Student: The target is aspartate 1-decarboxylase from Gynuella sunshinyii: MLKAKLHQARVTHSMTDQEGACAIDGNLLDMAGLREYEQVHIYNLESGKRFITYVVRGEEGSNIISVNSADAHKTRVGDRIVICAYGYLKDKDLDGFKPRMLYLNTDNTVSHTSNSIPVKSS

The starting nanobody, numbered sequentially along its chain, is: QVQLVQSGGGLVQAGGSLRLSCAASVRLSGLSKMGWYRQAPGKQRELVADIYSNGRTVYADSGKGRFTISRDNAKNTVYLQMNRLKPEDTAVYYCHALPSNPFGKGAWGQGTQVTVSS

Tutor: Every structure and binding outcome here is a computed prediction, with nothing measured.

Student: Assume the binder's Ser32 to Asn and Tyr52 to Trp are introduced. Is binding predicted to drop?

Tutor: Yes, it is predicted to drop sharply. Ser32, in CDR1, hydrogen-bonds to the target's Thr12 backbone and rests against its His13, while Tyr52, in CDR2, covers the target's Val77 and Gly78. Both replacements are larger and may crowd the interface, but no reliable complex emerges. The starting design remains the incumbent, our best so far.

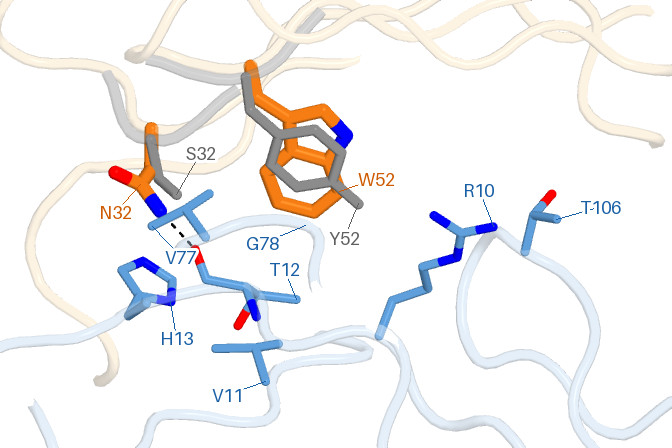
Tyr52 to Trp and Ser32 to Asn near the target's Thr12, His13 and Val77, with old side chains gray, new ones orange and target residues blue. The close-ups each come from a single predicted structure, whose polar contacts are dashed; only those that persist from model to model count as bonds in the text.

Student: How does Ser32 to His alter recognition of the target?

Tutor: Predicted recognition worsens greatly, with no dependable binding position. A ring may simply not fit where the small serine reaches the target's backbone.

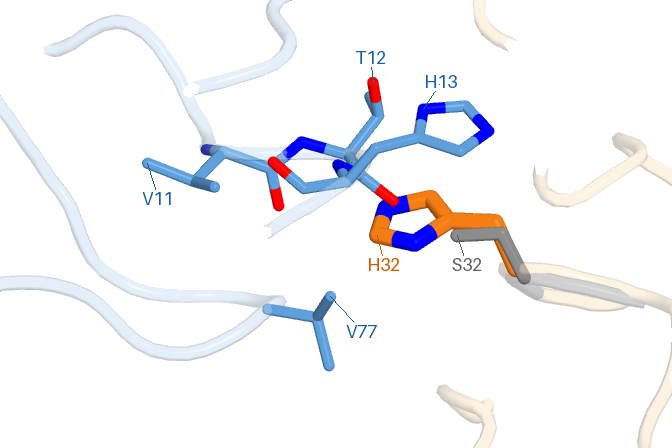
Ser32 to His, laid onto the earlier design's pose, beside the target's Thr12 and His13.

Student: Suppose I claim that Pro102 to Phe impairs recognition. True?

Tutor: True, and severely, in the prediction. This CDR3 proline nestles against the target's His13, Met15 and Ser66, whereas the phenylalanine design finds no convincing placement. Proline's compact shape and backbone rigidity may both matter.

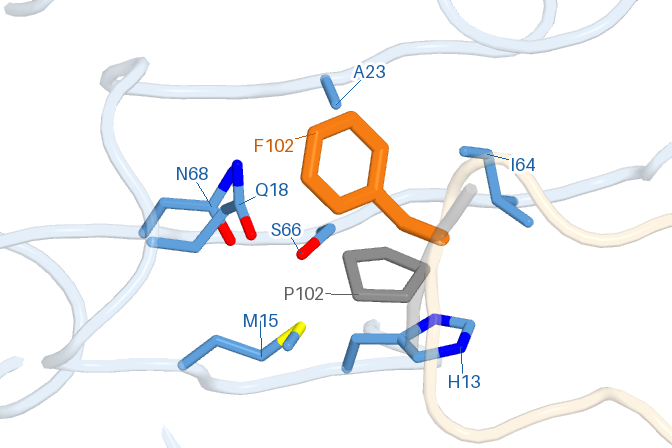
Pro102 to Phe near the target's His13, Met15 and Ser66.

Student: What does Ser32 to Thr do to complex formation?

Tutor: Complex formation is predicted to be strongly disfavoured. Threonine keeps a hydroxyl, yet the design has no trustworthy docked structure. Even an extra methyl seems too much beside the target's Thr12 and His13.

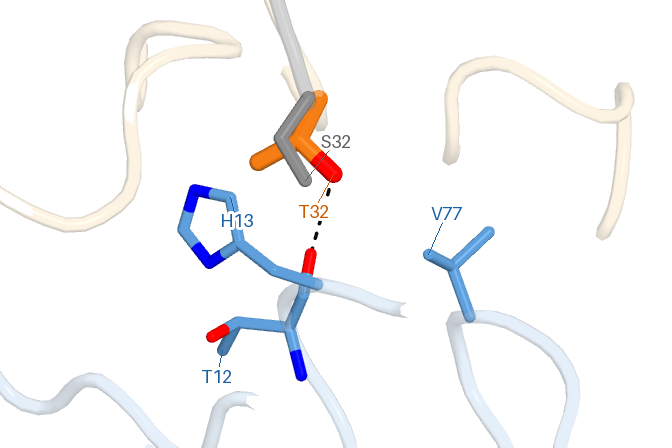
Ser32 to Thr beside the target's Thr12 and His13.

Student: Is Val58 to Trp likely to strengthen binding?

Tutor: Yes, the predicted gain is large, and this becomes the incumbent. Valine, in CDR2, touches the target's Arg10 and Thr106. Tryptophan touches only Thr106, but the binder's framework Tyr37 gains a hydrogen bond to the target's Asp107. The broad ring may seat the binder so that other residues meet the target better.

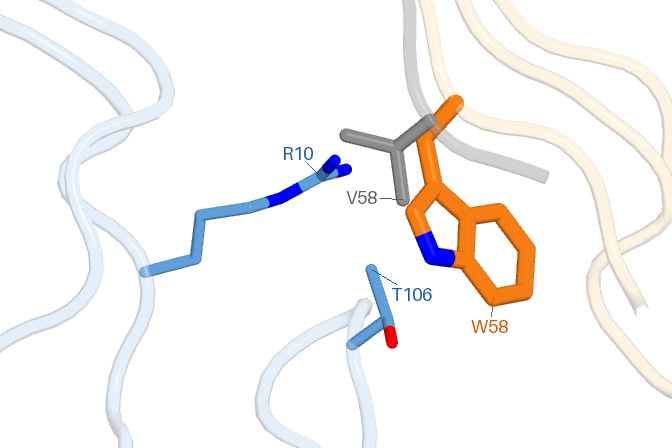
Val58 to Trp with the target's Arg10 and Thr106.

Student: What happens to affinity with Asp50 to Ala and Pro102 to Val?

Tutor: Predicted affinity falls steeply. In the incumbent, CDR2's Asp50 forms a salt bridge with the target's Arg10, which alanine cannot do. Val102 keeps the target's His13 but loses Met15 and Ser66. The binder's Asn54 and Phe103 also lose packing, although its Ser32 gains a hydrogen bond to His13. Either mutation could be responsible.

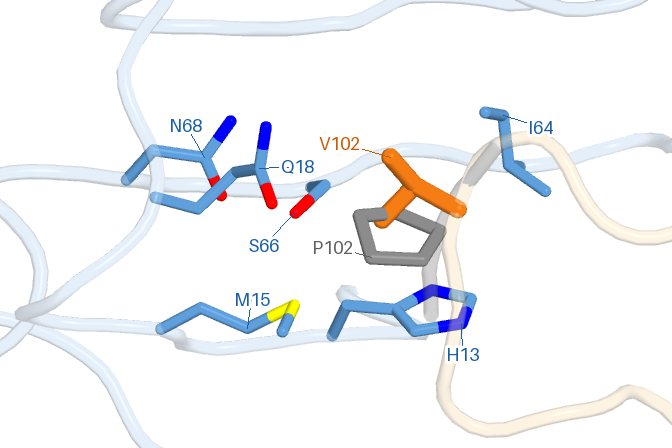
Pro102 to Val near the target's His13, Met15 and Ser66.

Student: If we introduce Arg56 to Asn, is binding predicted to drop?

Tutor: Yes, drastically, and no credible complex is predicted. This CDR2 arginine pairs with the target's Asp79, hydrogen-bonds to its Val77 backbone and lies over Gly78. Short, neutral asparagine avoids the like charge of the target's Arg76, but arginine's reach and charge are apparently worth more.

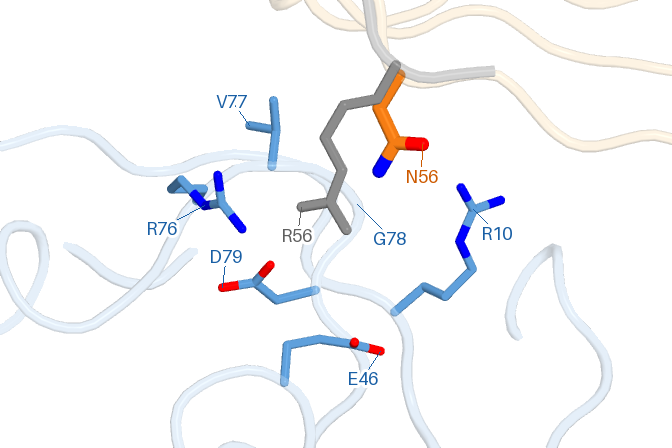
Arg56 to Asn near the target's Arg76, Val77, Gly78 and Asp79.

Student: How do Tyr52 to Phe and Phe103 to Trp alter recognition?

Tutor: Predicted recognition improves, and both join Trp58 in the new incumbent. Phe52 gives up the tyrosine's hydrogen bond to the target's Arg10 but still packs against Arg10, Thr12, Val77 and Gly78. In CDR3, residue 103 keeps the target's Ala23 and trades polar Gln18 for nonpolar Val56. Better hydrophobic packing is plausible, though neither mutation can take sole credit.

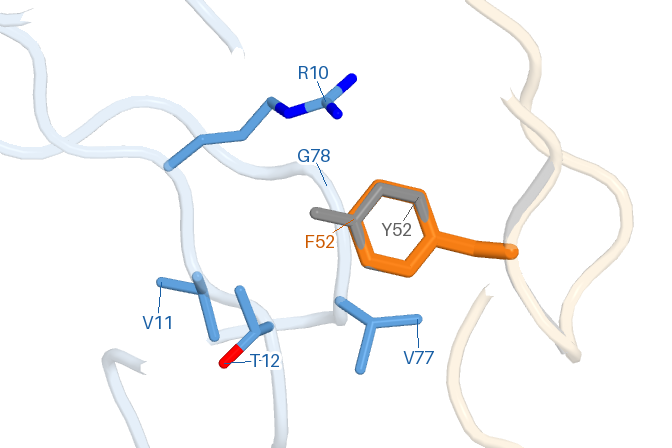
Tyr52 to Phe among the target's Arg10, Thr12, Val77 and Gly78.

Student: Phe52 to Met would impair recognition. Is that true?

Tutor: Not true; predicted recognition stays about steady, and the incumbent stands. Methionine retains the target's Arg10, Val77 and Gly78 but misses Thr12, and the binder's Asn54 stops packing against Val77. A flexible nonpolar chain seems an adequate substitute for the ring.

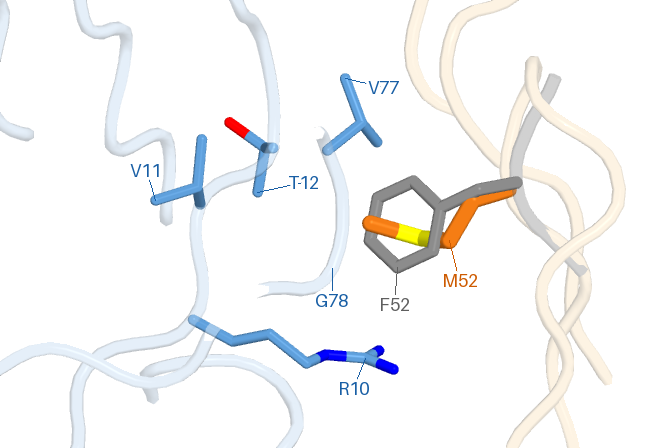
Phe52 to Met near the target's Arg10, Val77 and Gly78.

Student: Predict the effect of Ser100 to Thr and Trp103 to Tyr on complex formation.

Tutor: It is predicted to be essentially unaffected, so neither is kept. Residue 100, in CDR3, only grazes the target's His13 and Met15 either way. Tyr103 holds the target's Ala23 and swaps Val56 for Gln18, while the binder's Asn54 loses its hydrogen bond to the target's Val77. Position 103 appears to accept different aromatic rings.

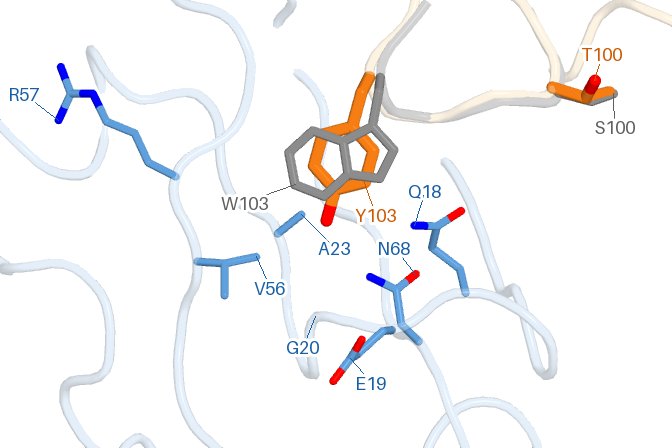
Trp103 to Tyr and Ser100 to Thr, with the target's Gln18, Ala23 and Val56.

Student: Are Ser32 to Arg and Phe52 to Arg likely to strengthen binding?

Tutor: No, they are predicted to weaken it greatly, leaving no reliable arrangement. Arg32 may overfill the serine's space by the target's Thr12, and Arg52 would replace a nonpolar ring with positive charge beside the target's Arg10. Either could suffice.

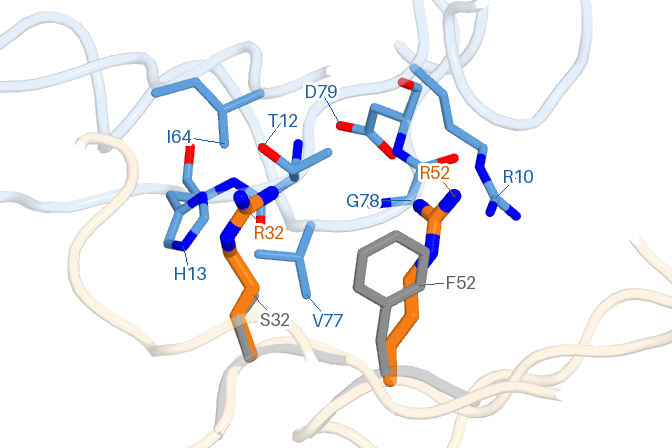
Phe52 to Arg and Ser32 to Arg, laid onto the earlier design's pose, near the target's Arg10, Thr12 and His13.

Student: What happens to affinity with Ser100 to Trp?

Tutor: Predicted affinity falls. Serine just skims the target's His13 and Met15, whereas tryptophan packs against Met15, so the contacts don't explain the loss. Adding a contact does not guarantee a better design.

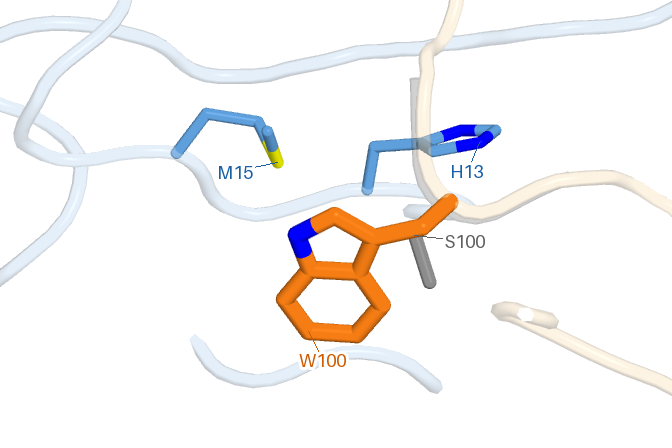
Ser100 to Trp beside the target's His13 and Met15.

Student: Assume Trp58 to Ile is introduced. Is binding predicted to drop?

Tutor: Yes, the predicted drop is large. Isoleucine touches the target's Arg10 instead of Thr106. The binder's Tyr37 loses its hydrogen bond to the target's Asp107, and its Asp50 loses the salt bridge to Arg10. This suggests that tryptophan supports contacts beyond its own.

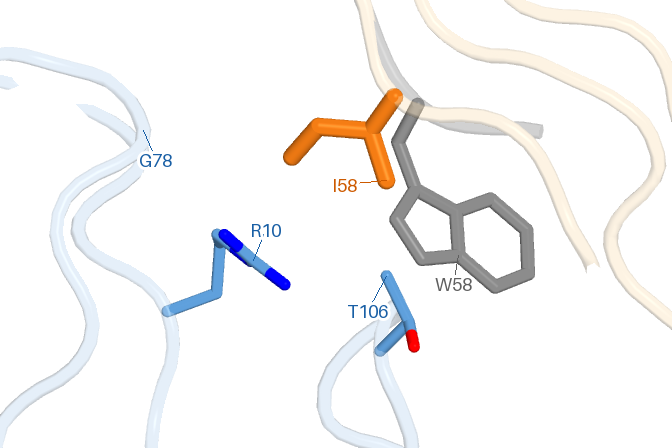
Trp58 to Ile near the target's Arg10 and Thr106.

Student: How do Asp50 to Trp and Ser53 to Gln alter recognition?

Tutor: Predicted recognition becomes much worse, and the binder finds no convincing position. Trp50 puts a bulky neutral ring in place of the acid that pairs with the target's Arg10. Ser53, also in CDR2, has no consistent target contact, so I suspect position 50, though the effects aren't separated.

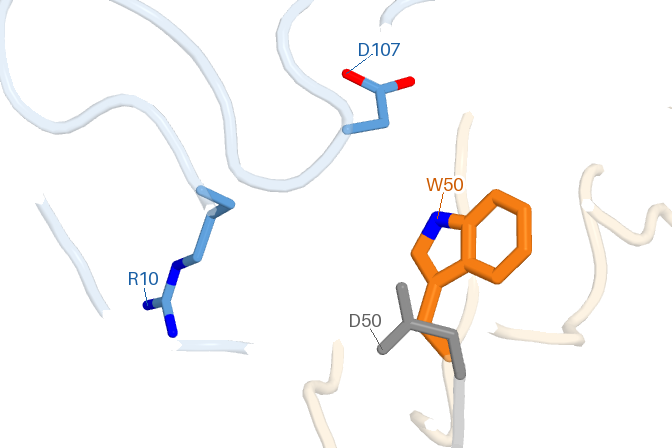
Asp50 to Trp with the target's Arg10 and Asp107.

Student: Would it be true to say that Pro99 to Ser impairs recognition?

Tutor: No, predicted recognition is about the same, and the incumbent keeps proline. This CDR3 residue hydrogen-bonds to the target's His13 through its own backbone, and serine does likewise. That probably explains the tolerance.

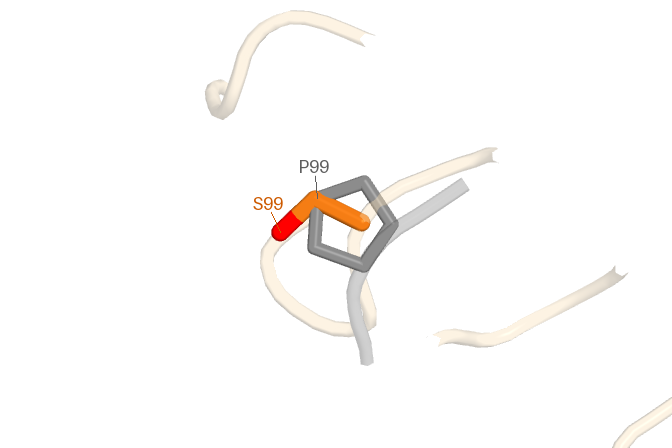
Pro99 to Ser, with no target residue close enough to be drawn.

Student: What do you expect Asn54 to Tyr to do to complex formation?

Tutor: It is predicted to be heavily disfavoured. Asn54, in CDR2, both packs against the target's Val77 and hydrogen-bonds to its backbone, while tyrosine keeps only the packing. Since the Thr100 and Tyr103 design loses that bond at little cost, the ring's bulk may contribute too.

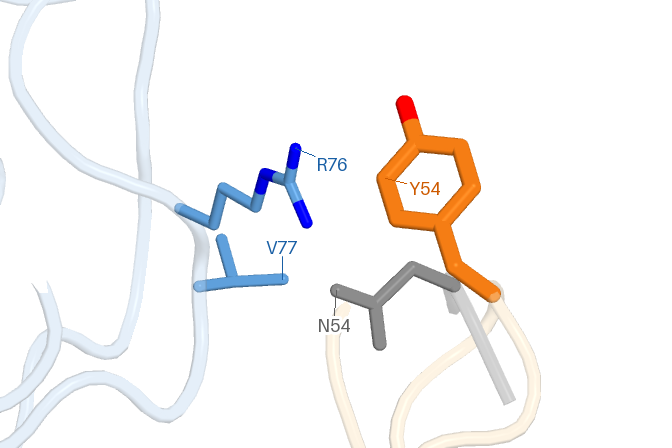
Asn54 to Tyr beside the target's Arg76 and Val77.

Student: Are Asp50 to Glu and Phe52 to Tyr likely to strengthen binding?

Tutor: No, they are predicted to weaken it. Glutamate keeps the charge but loses the bridge to the target's Arg10, merely brushing its Thr106. Tyr52 retains the target's Val77 and Gly78 but loses Arg10 and Thr12. The acid's length may matter, though the paired mutation leaves that uncertain.

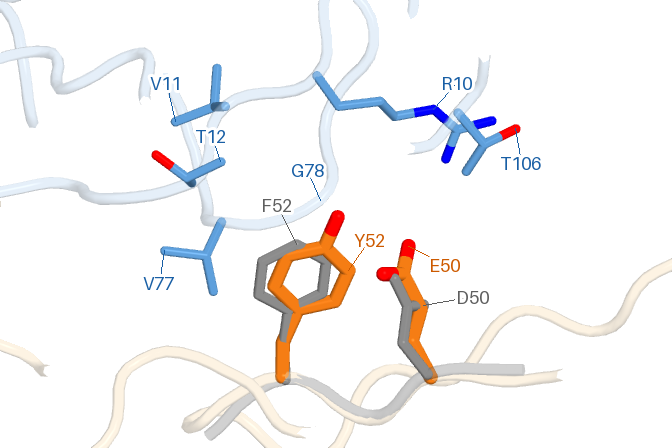
Phe52 to Tyr and Asp50 to Glu near the target's Arg10, Val77 and Thr106.

Student: What happens to affinity with Ser32 to Ala and Pro102 to Arg?

Tutor: Predicted affinity falls a long way. Alanine still touches the target's His13 but has no hydroxyl for the Thr12 backbone. Arg102 leaves the target's His13 and Ser66, reaching its Ala23 and Glu19 backbone instead. The binder's Leu98 gains the target's Ile64, while its Asn54 loses the Val77 hydrogen bond. The new contacts apparently cannot replace the old.

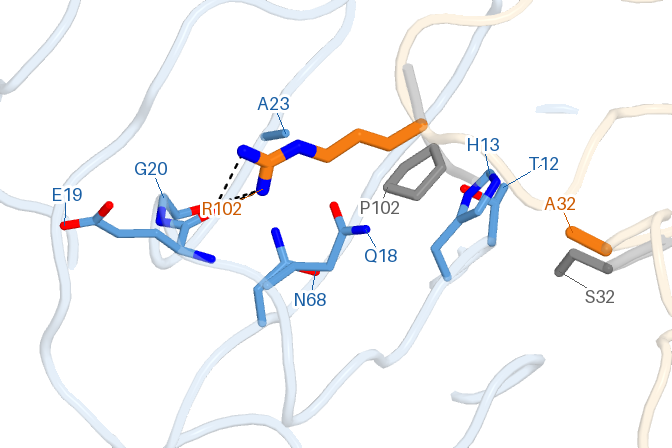
Pro102 to Arg and Ser32 to Ala near the target's Thr12, His13, Glu19 and Ala23.

Student: With Trp58 to Thr, is binding predicted to drop?

Tutor: Yes, a steep drop is predicted. Threonine still meets the target's Thr106, and the binder's Leu98 picks up the target's Ile64. However, the binder's Asp50 loses its bridge to the target's Arg10, and its Phe52 loses the target's Thr12. Like valine and isoleucine, threonine seems too small to support the surrounding interface.

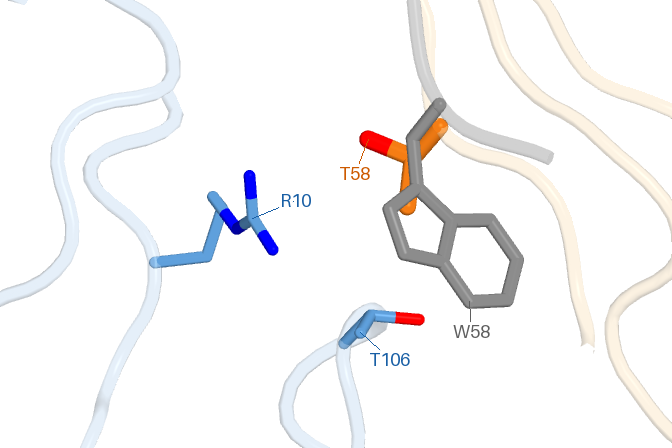
Trp58 to Thr with the target's Arg10 and Thr106.

Student: Which design is best overall?

Tutor: The incumbent carrying Val58 to Trp, Tyr52 to Phe and Phe103 to Trp. It is predicted to bind far better than the start, although its modelled interface is only moderately certain.

Its sequence is: QVQLVQSGGGLVQAGGSLRLSCAASVRLSGLSKMGWYRQAPGKQRELVADIFSNGRTWYADSGKGRFTISRDNAKNTVYLQMNRLKPEDTAVYYCHALPSNPWGKGAWGQGTQVTVSS

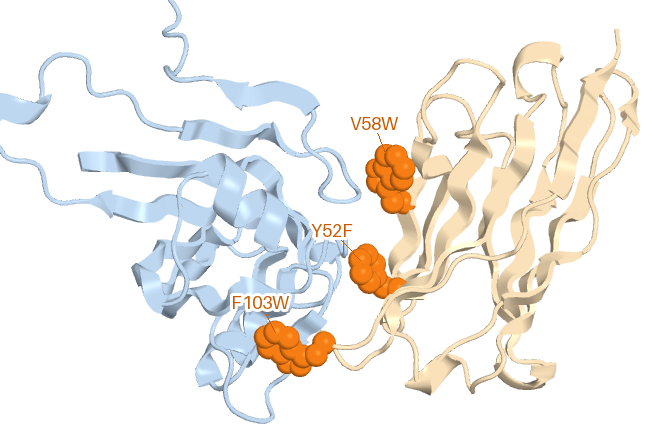
The final complex, with the target pale blue, the binder pale orange and side chains that differ from the start as orange spheres.

Student: So what does this target want from a binder?

Tutor: The predictions favour a CDR2 matched to the surface around the target's Arg10 and Val77. That means tryptophan at binder position 58 against the target's Thr106, aspartate at 50 for its Arg10, and nonpolar phenylalanine or methionine at 52. The binder's Asn54 and Arg56 reach the target's Val77 backbone, and Arg56 also pairs with the target's Glu46 and Asp79 in the final model.

Around the target's Thr12 and His13, they favour the binder's small, hydroxyl-bearing Ser32 and compact Pro102, with an aromatic ring at 103 against the target's Ala23. Binder position 99 tolerates serine, and 100 appears to tolerate threonine.

They argue against enlarging Ser32, Asn54 or Pro102, putting tryptophan at 100, shrinking Trp58 or removing Arg56's charge. Replacing Asp50 also looks unwise, though that evidence comes only from paired mutations.